Designing a nanobody against a barstar domain-containing protein

The site on this target, a barstar (barnase inhibitor) domain-containing protein from Capnocytophaga, posed a mixed chemical problem. Its helices presented acidic side chains, which are costly to remove from water without polar partners, beside a less polar patch of leucine, threonine and tyrosine. Every structure and binding effect described here was computed rather than measured.

Target sequence: MSTYIRKNALEFHVDLRNVNNERAFLSKMKETFALPDYFGYTLDGLDDCMQSLDWIEHQHVLAKFYHLDDLREHNEALYGEIRKSLDLYRTYWAGNPDPDKNVQFEY

Starting nanobody: EVQLVESGGGLVQAGGSLGLSCSASGLTVSENEMGWYRQAPGKQREFVARIGRYGHTKYADTVKGRFTISRDNAKNTVYLQMNSLKPEDTAVYYCSSLVGYTGWYWGQGTLVTVSS

This is the structural model for those sequences.
């Protein structure tokens, strides 16, 4: 079972240990969240996908990211870009932009 | 302190055009996601348009082809050009920004009324 479903949340788990560049991050996100085929592997494209999640029907979603801090020591630029993206998504969904969907981010 | 100040709202006939502006201070529009939302009486606030941190634009299906979001980085200002206006576009229009971990920021809103 690659997907875990709790009573109140569908969980996505992103392990960043082997993510060493922007394309690797985008690919990991595509795989983990099953991003739509129109996803073009850009940060803006990722932003659009993560601020919609309309292919995910579950009402409650929890996205967990692991080992983000490990990047700070040896790839500070990538760490900064990933952190900016995750901050954006967490802030977007915290504003309750869709009454039928609650999305939380942990990182 | 972040401030977003909308201007340009007013009364316009159906089929007409109107341009909205959003002047920002306390943030840099080229570094943050900027957007427009609208709220009609008795309805929930809805997404209209967004320009991403890297310049990509996205539009609600109901306004695609009629509305254009843009920004002028030198003036730290975001624009919404609205063409082919319909009575259904009547709403208070809000400029917005998502700034990292600090939050959603909203302007005071500007009323657009489209008469038939």
């Amino acid at each position: 079972m690659s997907t875990y479903i709790r009573k109140n949340a569908l969980e996505f788990h992103v392990d960043l240990r082997n993510v060493n560049n922007e394309r690797a991050f985008l690919s990991k996100m595509k795989e983990t969240f099953a991003l739509p085929d129109y996803f073009g592997y850009t940060l803006d494209g990722l932003d659009d996908c993560m601020q919609s999640l309309d292919w995910i029907e579950h009402q409650h979603v929890l996205a967990k990211f692991y080992h983000l801090d490990d990047l700070r020591e040896h790839n500070e630029a990538l760490y900064g870009e990933i952190r900016k993206s995750l901050d954006l998504y967490r802030t977007y969904w915290a504003g309750n932009p869709d009454p039928d969907k609650n999305v939380q981010f942990e990182y | 302190e972040v401030q977003l100040v909308e201007s340009g709202g007013g009364l316009v006939q159906a089929g007409g055009s109107l341009g909205l502006s959003c002047s920002a201070s306390g943030l840099t529009v080229s570094e943050n996601e900027m957007g427009w939302y609208r709220q009609a009486p008795g309805k929930q606030r809805e997404f209209v348009a967004r320009i991403g941190r890297y310049g990509h634009t996205k539009y609600a299906d109901t306004v695609k082809g009629r509305f254009t979001i843009s920004r002028d980085n030198a003036k730290n200002t975001v624009y919404l050009q609205m063409n082919s206006l319909k009575p259904e576009d009547t709403a208070v229009y809000y400029c917005s920004s998502l700034v990292g971990y600090t939050g959603w920021y909203w302007g005071q809103g500007t009323l657009v009324t489209v008469s038939s």

Numbering runs sequentially along each chain, not by an antibody scheme. Each trial changed the best nanobody so far, called the incumbent, and was compared with it.

1. Glycine 103, in the binder's CDR3 loop, was changed to aspartate. It had grazed target Thr91. The predicted effect on binding was about nil. The aspartate stayed equally marginal, while binder Tyr101 met target Leu88 and took over a backbone hydrogen bond to target Thr91 from binder Gly100. The starting design remained the incumbent.

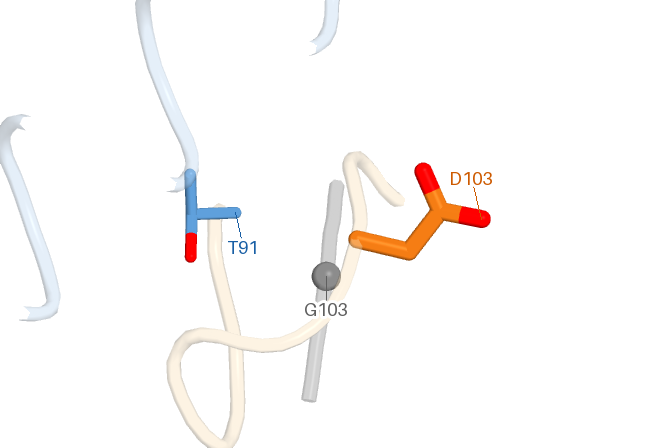
Glycine 103 to aspartate beside target Thr91, with the old side chain gray, the new one orange and target residues blue. Dashes in these pictures mark polar contacts in a single prediction; the text follows the consensus of the predictions, so the two can differ.

2. Tyrosine 54 in CDR2 was changed to valine. It had rested against target Leu43 and Asp44, with a backbone hydrogen bond to the latter. The modelled interface was plausibly far less stable. No reliable pose emerged, but valine may have been too short to replace the ring.

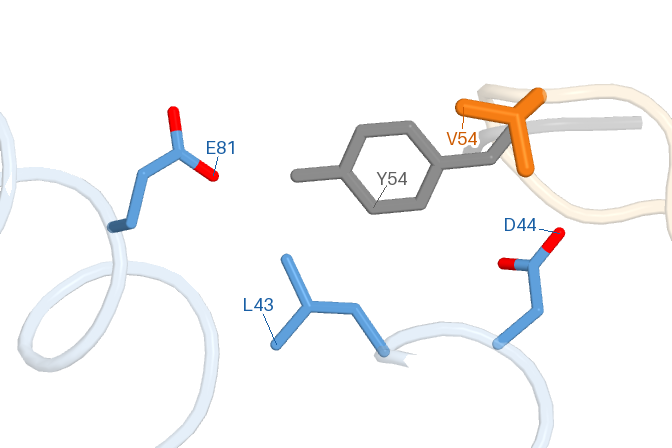
Tyrosine 54 to valine, overlaid on the earlier pose near target Leu43, Asp44 and Glu81.

3. The changes were arginine 53 to asparagine, lysine 58 to arginine and tyrosine 101 to phenylalanine. Arg53 had a salt bridge to target Asp47 and a hydrogen bond to target Ser85, Lys58 touched target Asp48, and Tyr101 skimmed target Asp87 and Thr91. The takeaway was that predicted binding deteriorated sharply. The pose was uncertain, and losing the arginine's charge was only one possible cause.

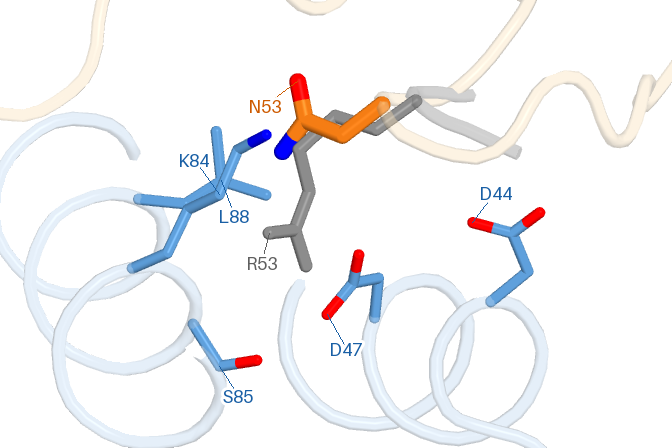
Arginine 53 to asparagine, with target Asp44, Asp47, Lys84, Ser85 and Leu88.

4. Glycine 52 was changed to histidine and threonine 102 to serine. The glycine had grazed target Asp44, and the threonine had no lasting contact. Predicted binding moved upward, and both changes were kept. His52 lay against target Asp44, Asp47 and Asp48, while the salt bridge to Asp48 passed from binder Arg50 to Lys58. Ser102 made no steady contact, so filling space at 52 seemed the likelier cause, though neither change was isolated.

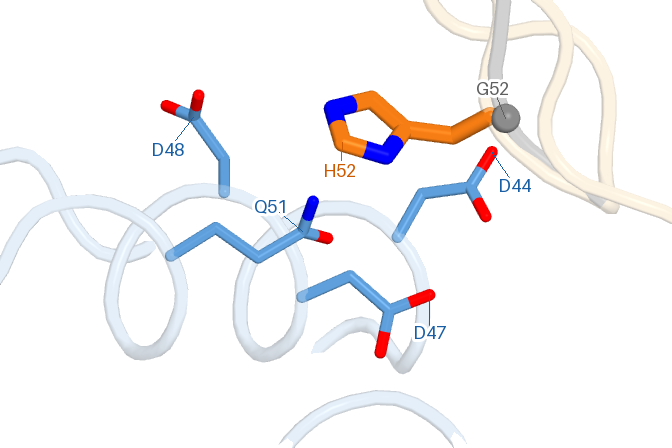
Glycine 52 to histidine, with target Asp44, Asp47, Asp48 and Gln51.

5. Tyrosine 101 was changed to arginine and tryptophan 104 to tyrosine. Tyr101 had brushed target Asp87, while Trp104 covered target Thr91 and Tyr92 and hydrogen-bonded to their backbone. The interface was predicted to be much less stable. With no dependable pose, the loss could not be assigned to either change.

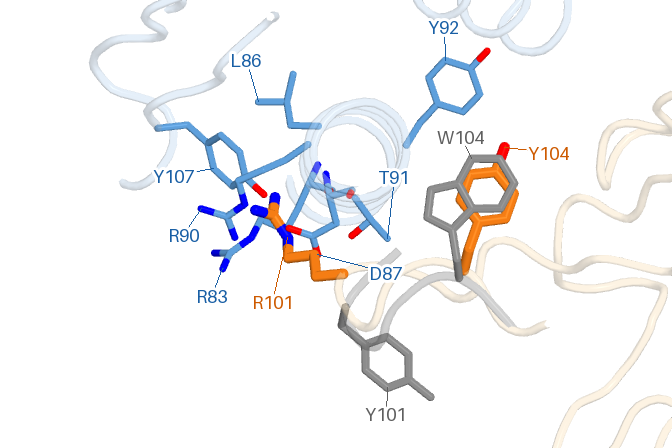
Tryptophan 104 to tyrosine and tyrosine 101 to arginine, overlaid on the earlier pose near target Asp87, Thr91 and Tyr92.

6. Leucine 98, nestled against target Leu88, Thr91 and Tyr92, was changed to isoleucine. Predicted binding improved, making this the incumbent. Ile98 kept the same partners. Binder Arg53 gained a salt bridge to target Glu81, and binder Trp104 reached target Gly95 and Pro97 but lost its hydrogen bond to target Thr91. Branching nearer the backbone may have reseated the loops.

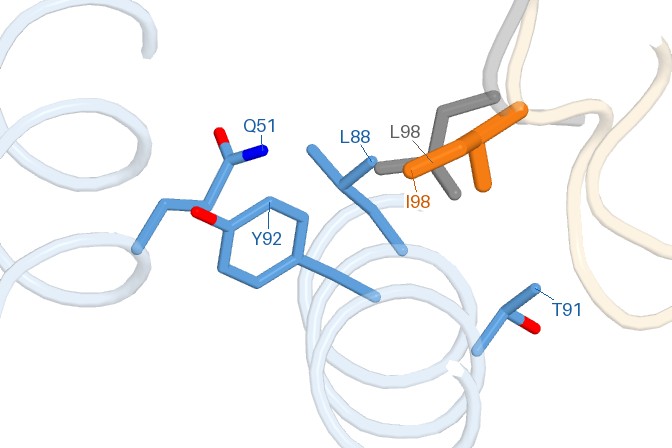
Leucine 98 to isoleucine, with target Gln51, Leu88, Thr91 and Tyr92.

7. Glutamate 31 in CDR1 was changed to serine and histidine 56 to arginine. Glu31 had no steady partner, while His56 touched target Asp44 and made a backbone hydrogen bond to it. Predicted binding moved in neither direction, and the incumbent stayed. Arg56 kept those contacts, touched target Gly45 and formed a salt bridge with target Asp48, perhaps redundantly, since binder Lys58 already made one.

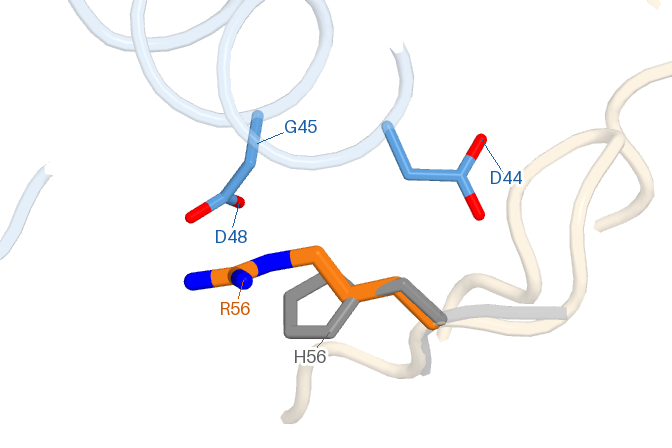
Histidine 56 to arginine, with target Asp44, Gly45 and Asp48.

8. Glutamate 31, without a steady partner, was changed to serine alone. The modelled interface was plausibly as stable as before. Serine found no partner either and was not kept.

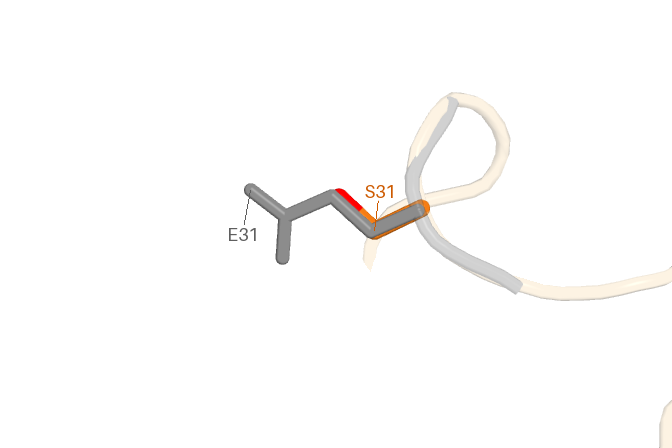
Glutamate 31 to serine, with no target residue close enough to draw.

9. Threonine 28, another CDR1 residue without lasting target contact, was changed to serine. Predicted binding held steady, probably because neither side chain engaged the target. The incumbent stood.

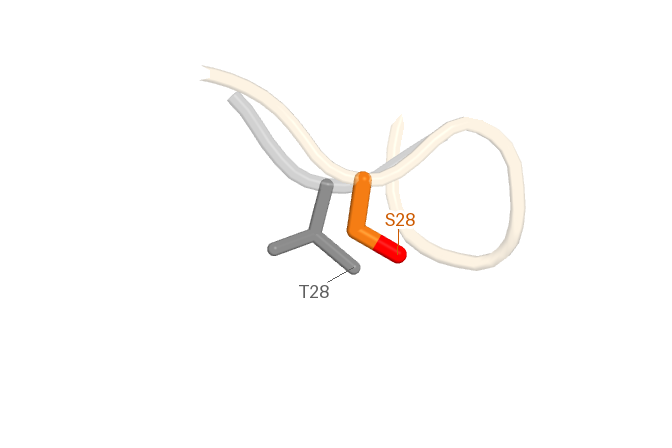
Threonine 28 to serine, with no target residue within drawing range.

10. Glycine 100, which made a backbone hydrogen bond to target Thr91, was changed to asparagine. The direction of predicted binding was downward. Asn100 touched target Asp87 but lost that bond, although binder Trp104 regained its own to target Thr91. The loop may have needed glycine's small size or flexibility.

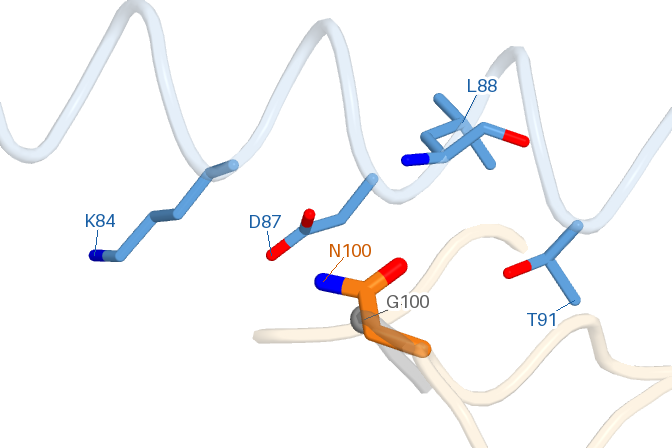
Glycine 100 to asparagine, with target Lys84, Asp87, Leu88 and Thr91.

11. The changes were glutamate 33 to methionine, glycine 55 to histidine and lysine 58 to tyrosine. Glu33 had hydrogen-bonded to target Gln51 and touched target Leu88, Gly55 had a backbone hydrogen bond to target Asp44, and Lys58 paired with target Asp48. The computed interface looked far less stable. No trustworthy pose remained to show which of these polar links mattered.

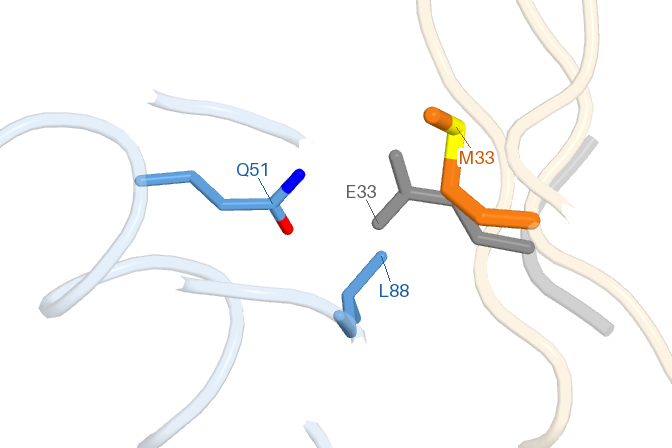
Glutamate 33 to methionine, with target Gln51 and Leu88.

12. Glutamate 33 was changed to serine, histidine 52 to tyrosine and glycine 100 to tyrosine. Their respective target partners had been Gln51 and Leu88, the cluster of Asp44, Asp47 and Asp48, and Thr91. Predicted binding deteriorated greatly. The pose was unresolved, so crowding by the tyrosines was only a guess.

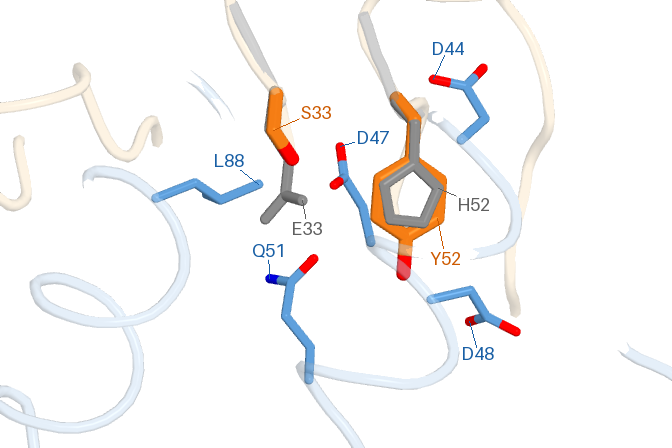
Histidine 52 to tyrosine and glutamate 33 to serine, overlaid on the earlier pose near target Asp44, Asp47, Asp48 and Gln51.

13. Glycine 100, with its backbone hydrogen bond to target Thr91, was changed to valine. Predicted binding went steeply downward. Val100 met target Asp87 and Leu88 but, like asparagine, lost the bond. Binder Arg53 also lost its bridge to target Glu81 and sat near the like-charged target Lys84. New hydrogen bonds from binder Arg50 to target Tyr92 and binder Tyr101 to target Asp87 apparently could not compensate.

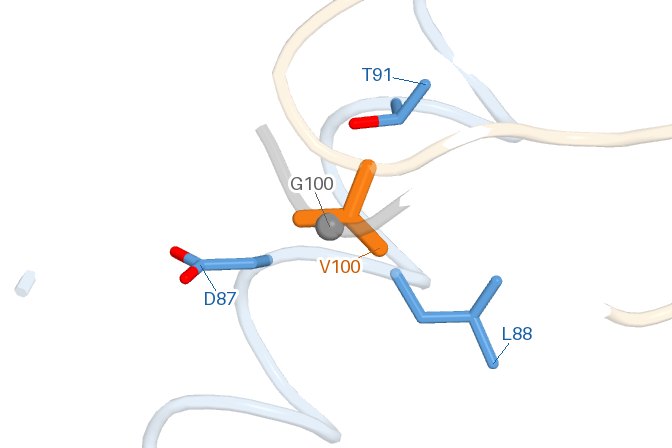
Glycine 100 to valine, with target Asp87, Leu88 and Thr91.

14. Tyrosine 101, by then resting on target Asp87, was changed to lysine. The modelled interface was plausibly much less stable. No reliable pose explained why, but placing a positive charge near an aspartate was evidently not enough.

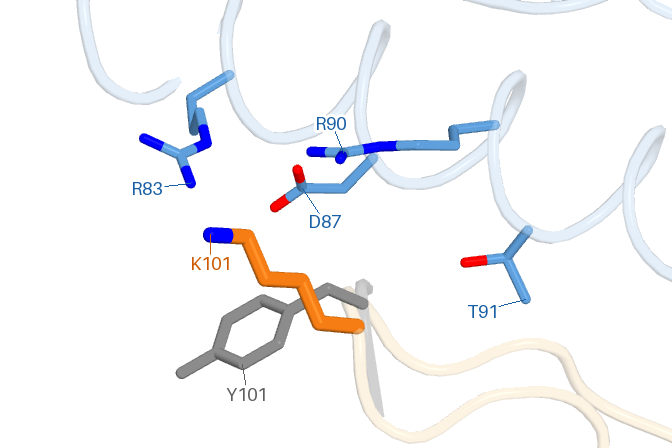
Tyrosine 101 to lysine, overlaid on the earlier pose near target Arg83, Asp87, Arg90 and Thr91.

15. The changes were lysine 58 to asparagine, tyrosine 101 to histidine and glycine 103 to tyrosine. On the target, these had respectively paired with Asp48, touched Asp87 and grazed Thr91. Expected binding deteriorated severely. The pose was uncertain, and removing the lysine's charge could not be separated from the other changes.

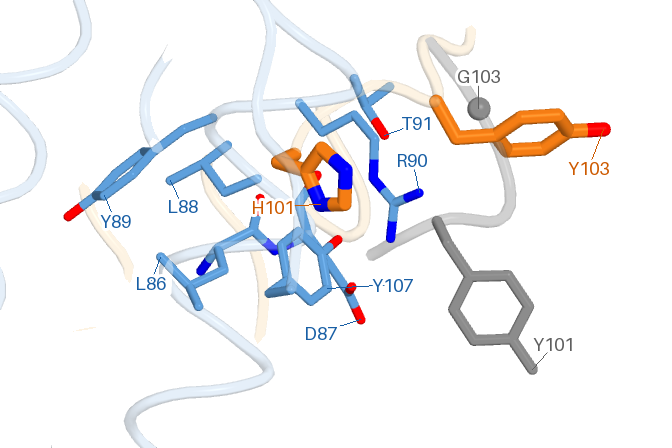
Tyrosine 101 to histidine and glycine 103 to tyrosine, overlaid on the earlier pose near target Asp87, Arg90 and Thr91.

16. Glutamate 31 was changed to serine and glutamate 33 to glutamine. Only Glu33 had steady contacts, with target Gln51 and Leu88. Predicted binding turned sharply downward, leaving no dependable pose. Since Ser31 alone had been neutral, suspicion fell on Gln33 in this setting, or on the pairing.

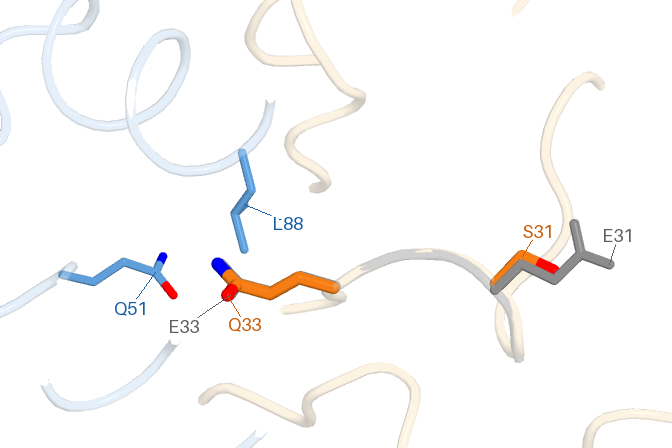
Glutamate 33 to glutamine and glutamate 31 to serine, overlaid on the earlier pose near target Gln51 and Leu88.

17. The changes were arginine 53 to tyrosine, glycine 55 to asparagine and histidine 56 to tyrosine. Arg53 had engaged target Asp47, Glu81 and Ser85, and the other two made backbone hydrogen bonds to target Asp44. The interface was predicted to be far less stable. No clear pose emerged, though giving up two salt bridges probably contributed.

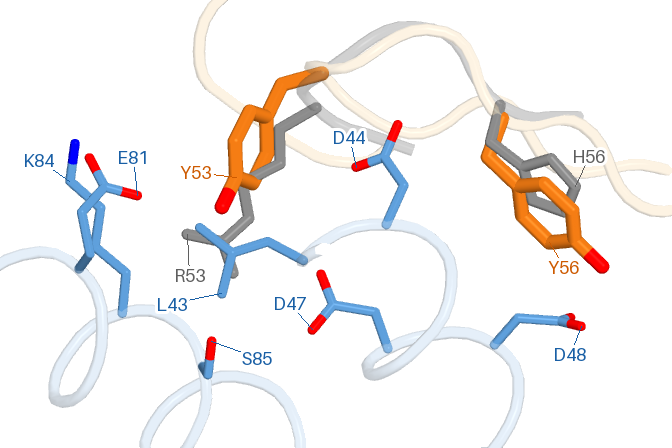
Arginine 53 and histidine 56 to tyrosine, overlaid on the earlier pose near target Asp44, Asp47, Glu81 and Ser85.

18. Tyrosine 54, which contacted target Leu43 and Asp44 and now hydrogen-bonded to target Glu81, was changed to aspartate. Predicted binding deteriorated drastically, with no reliable pose. As with valine, losing the ring was a likely cause, perhaps compounded here by repulsion from the target's acids.

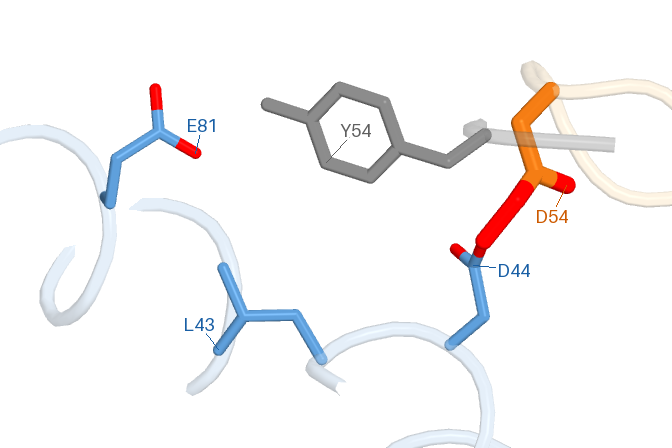
Tyrosine 54 to aspartate, with target Leu43, Asp44 and Glu81.

19. The changes were glutamate 33 to glutamine, histidine 52 to methionine and tyrosine 101 to proline. Their respective target partners had been Gln51 and Leu88, the aspartate cluster, and Asp87. Predicted binding moved upward, and all three were kept. Each retained its contacts, while binder Arg53 gained hydrogen bonds from its backbone to target Asp44 and to the backbone of target Glu81. Proline may have stiffened CDR3, but no change was isolated. Given trial 16, the effect of Gln33 may have depended on its companions.

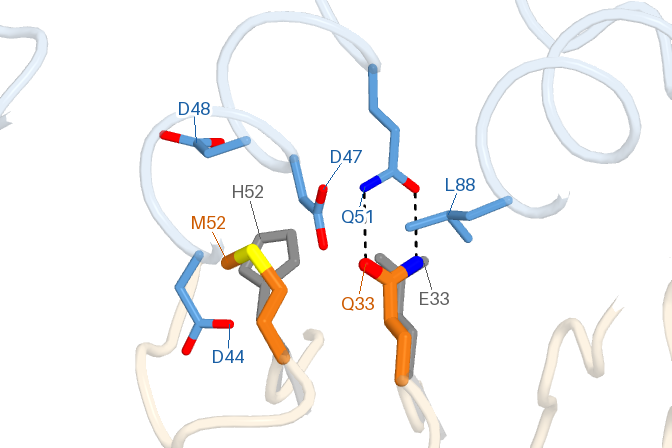
Histidine 52 to methionine and glutamate 33 to glutamine, with target Asp44, Asp47, Asp48, Gln51 and Leu88.

The design from trial 19 was the best overall, with predicted binding far better than at the start. It carried Gln33, Met52, Ile98, Pro101 and Ser102.

Final nanobody: EVQLVESGGGLVQAGGSLGLSCSASGLTVSENQMGWYRQAPGKQREFVARIMRYGHTKYADTVKGRFTISRDNAKNTVYLQMNSLKPEDTAVYYCSSIVGPSGWYWGQGTLVTVSS

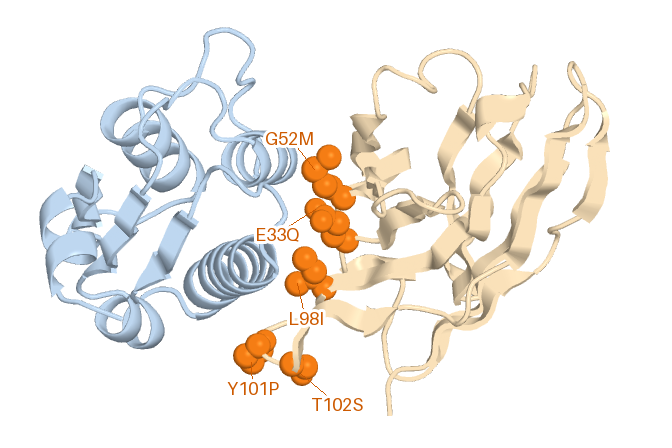
The final complex, with the target pale blue, the binder pale orange and side chains that differ from the start as orange spheres.

Against the acidic patch, the predictions favored a binder whose residues 53 to 56 made backbone hydrogen bonds to target Asp44. They favored positive charges at binder 53, facing target Asp47 and Glu81, and at binder 58, facing target Asp48, though neither was tested alone. The better designs had tyrosine at 54, a space-filling histidine or methionine at 52, and a side chain at 33 able to hydrogen-bond to target Gln51.

Against the less polar patch, the predictions favored binder Ile98 on target Leu88, Thr91 and Tyr92, with glycine at binder 100 and, less certainly, tryptophan at 104. They argued against adding a side chain at 100, shrinking Tyr54 or placing lysine at 101, and showed little to gain from serine at the peripheral positions 28 and 31.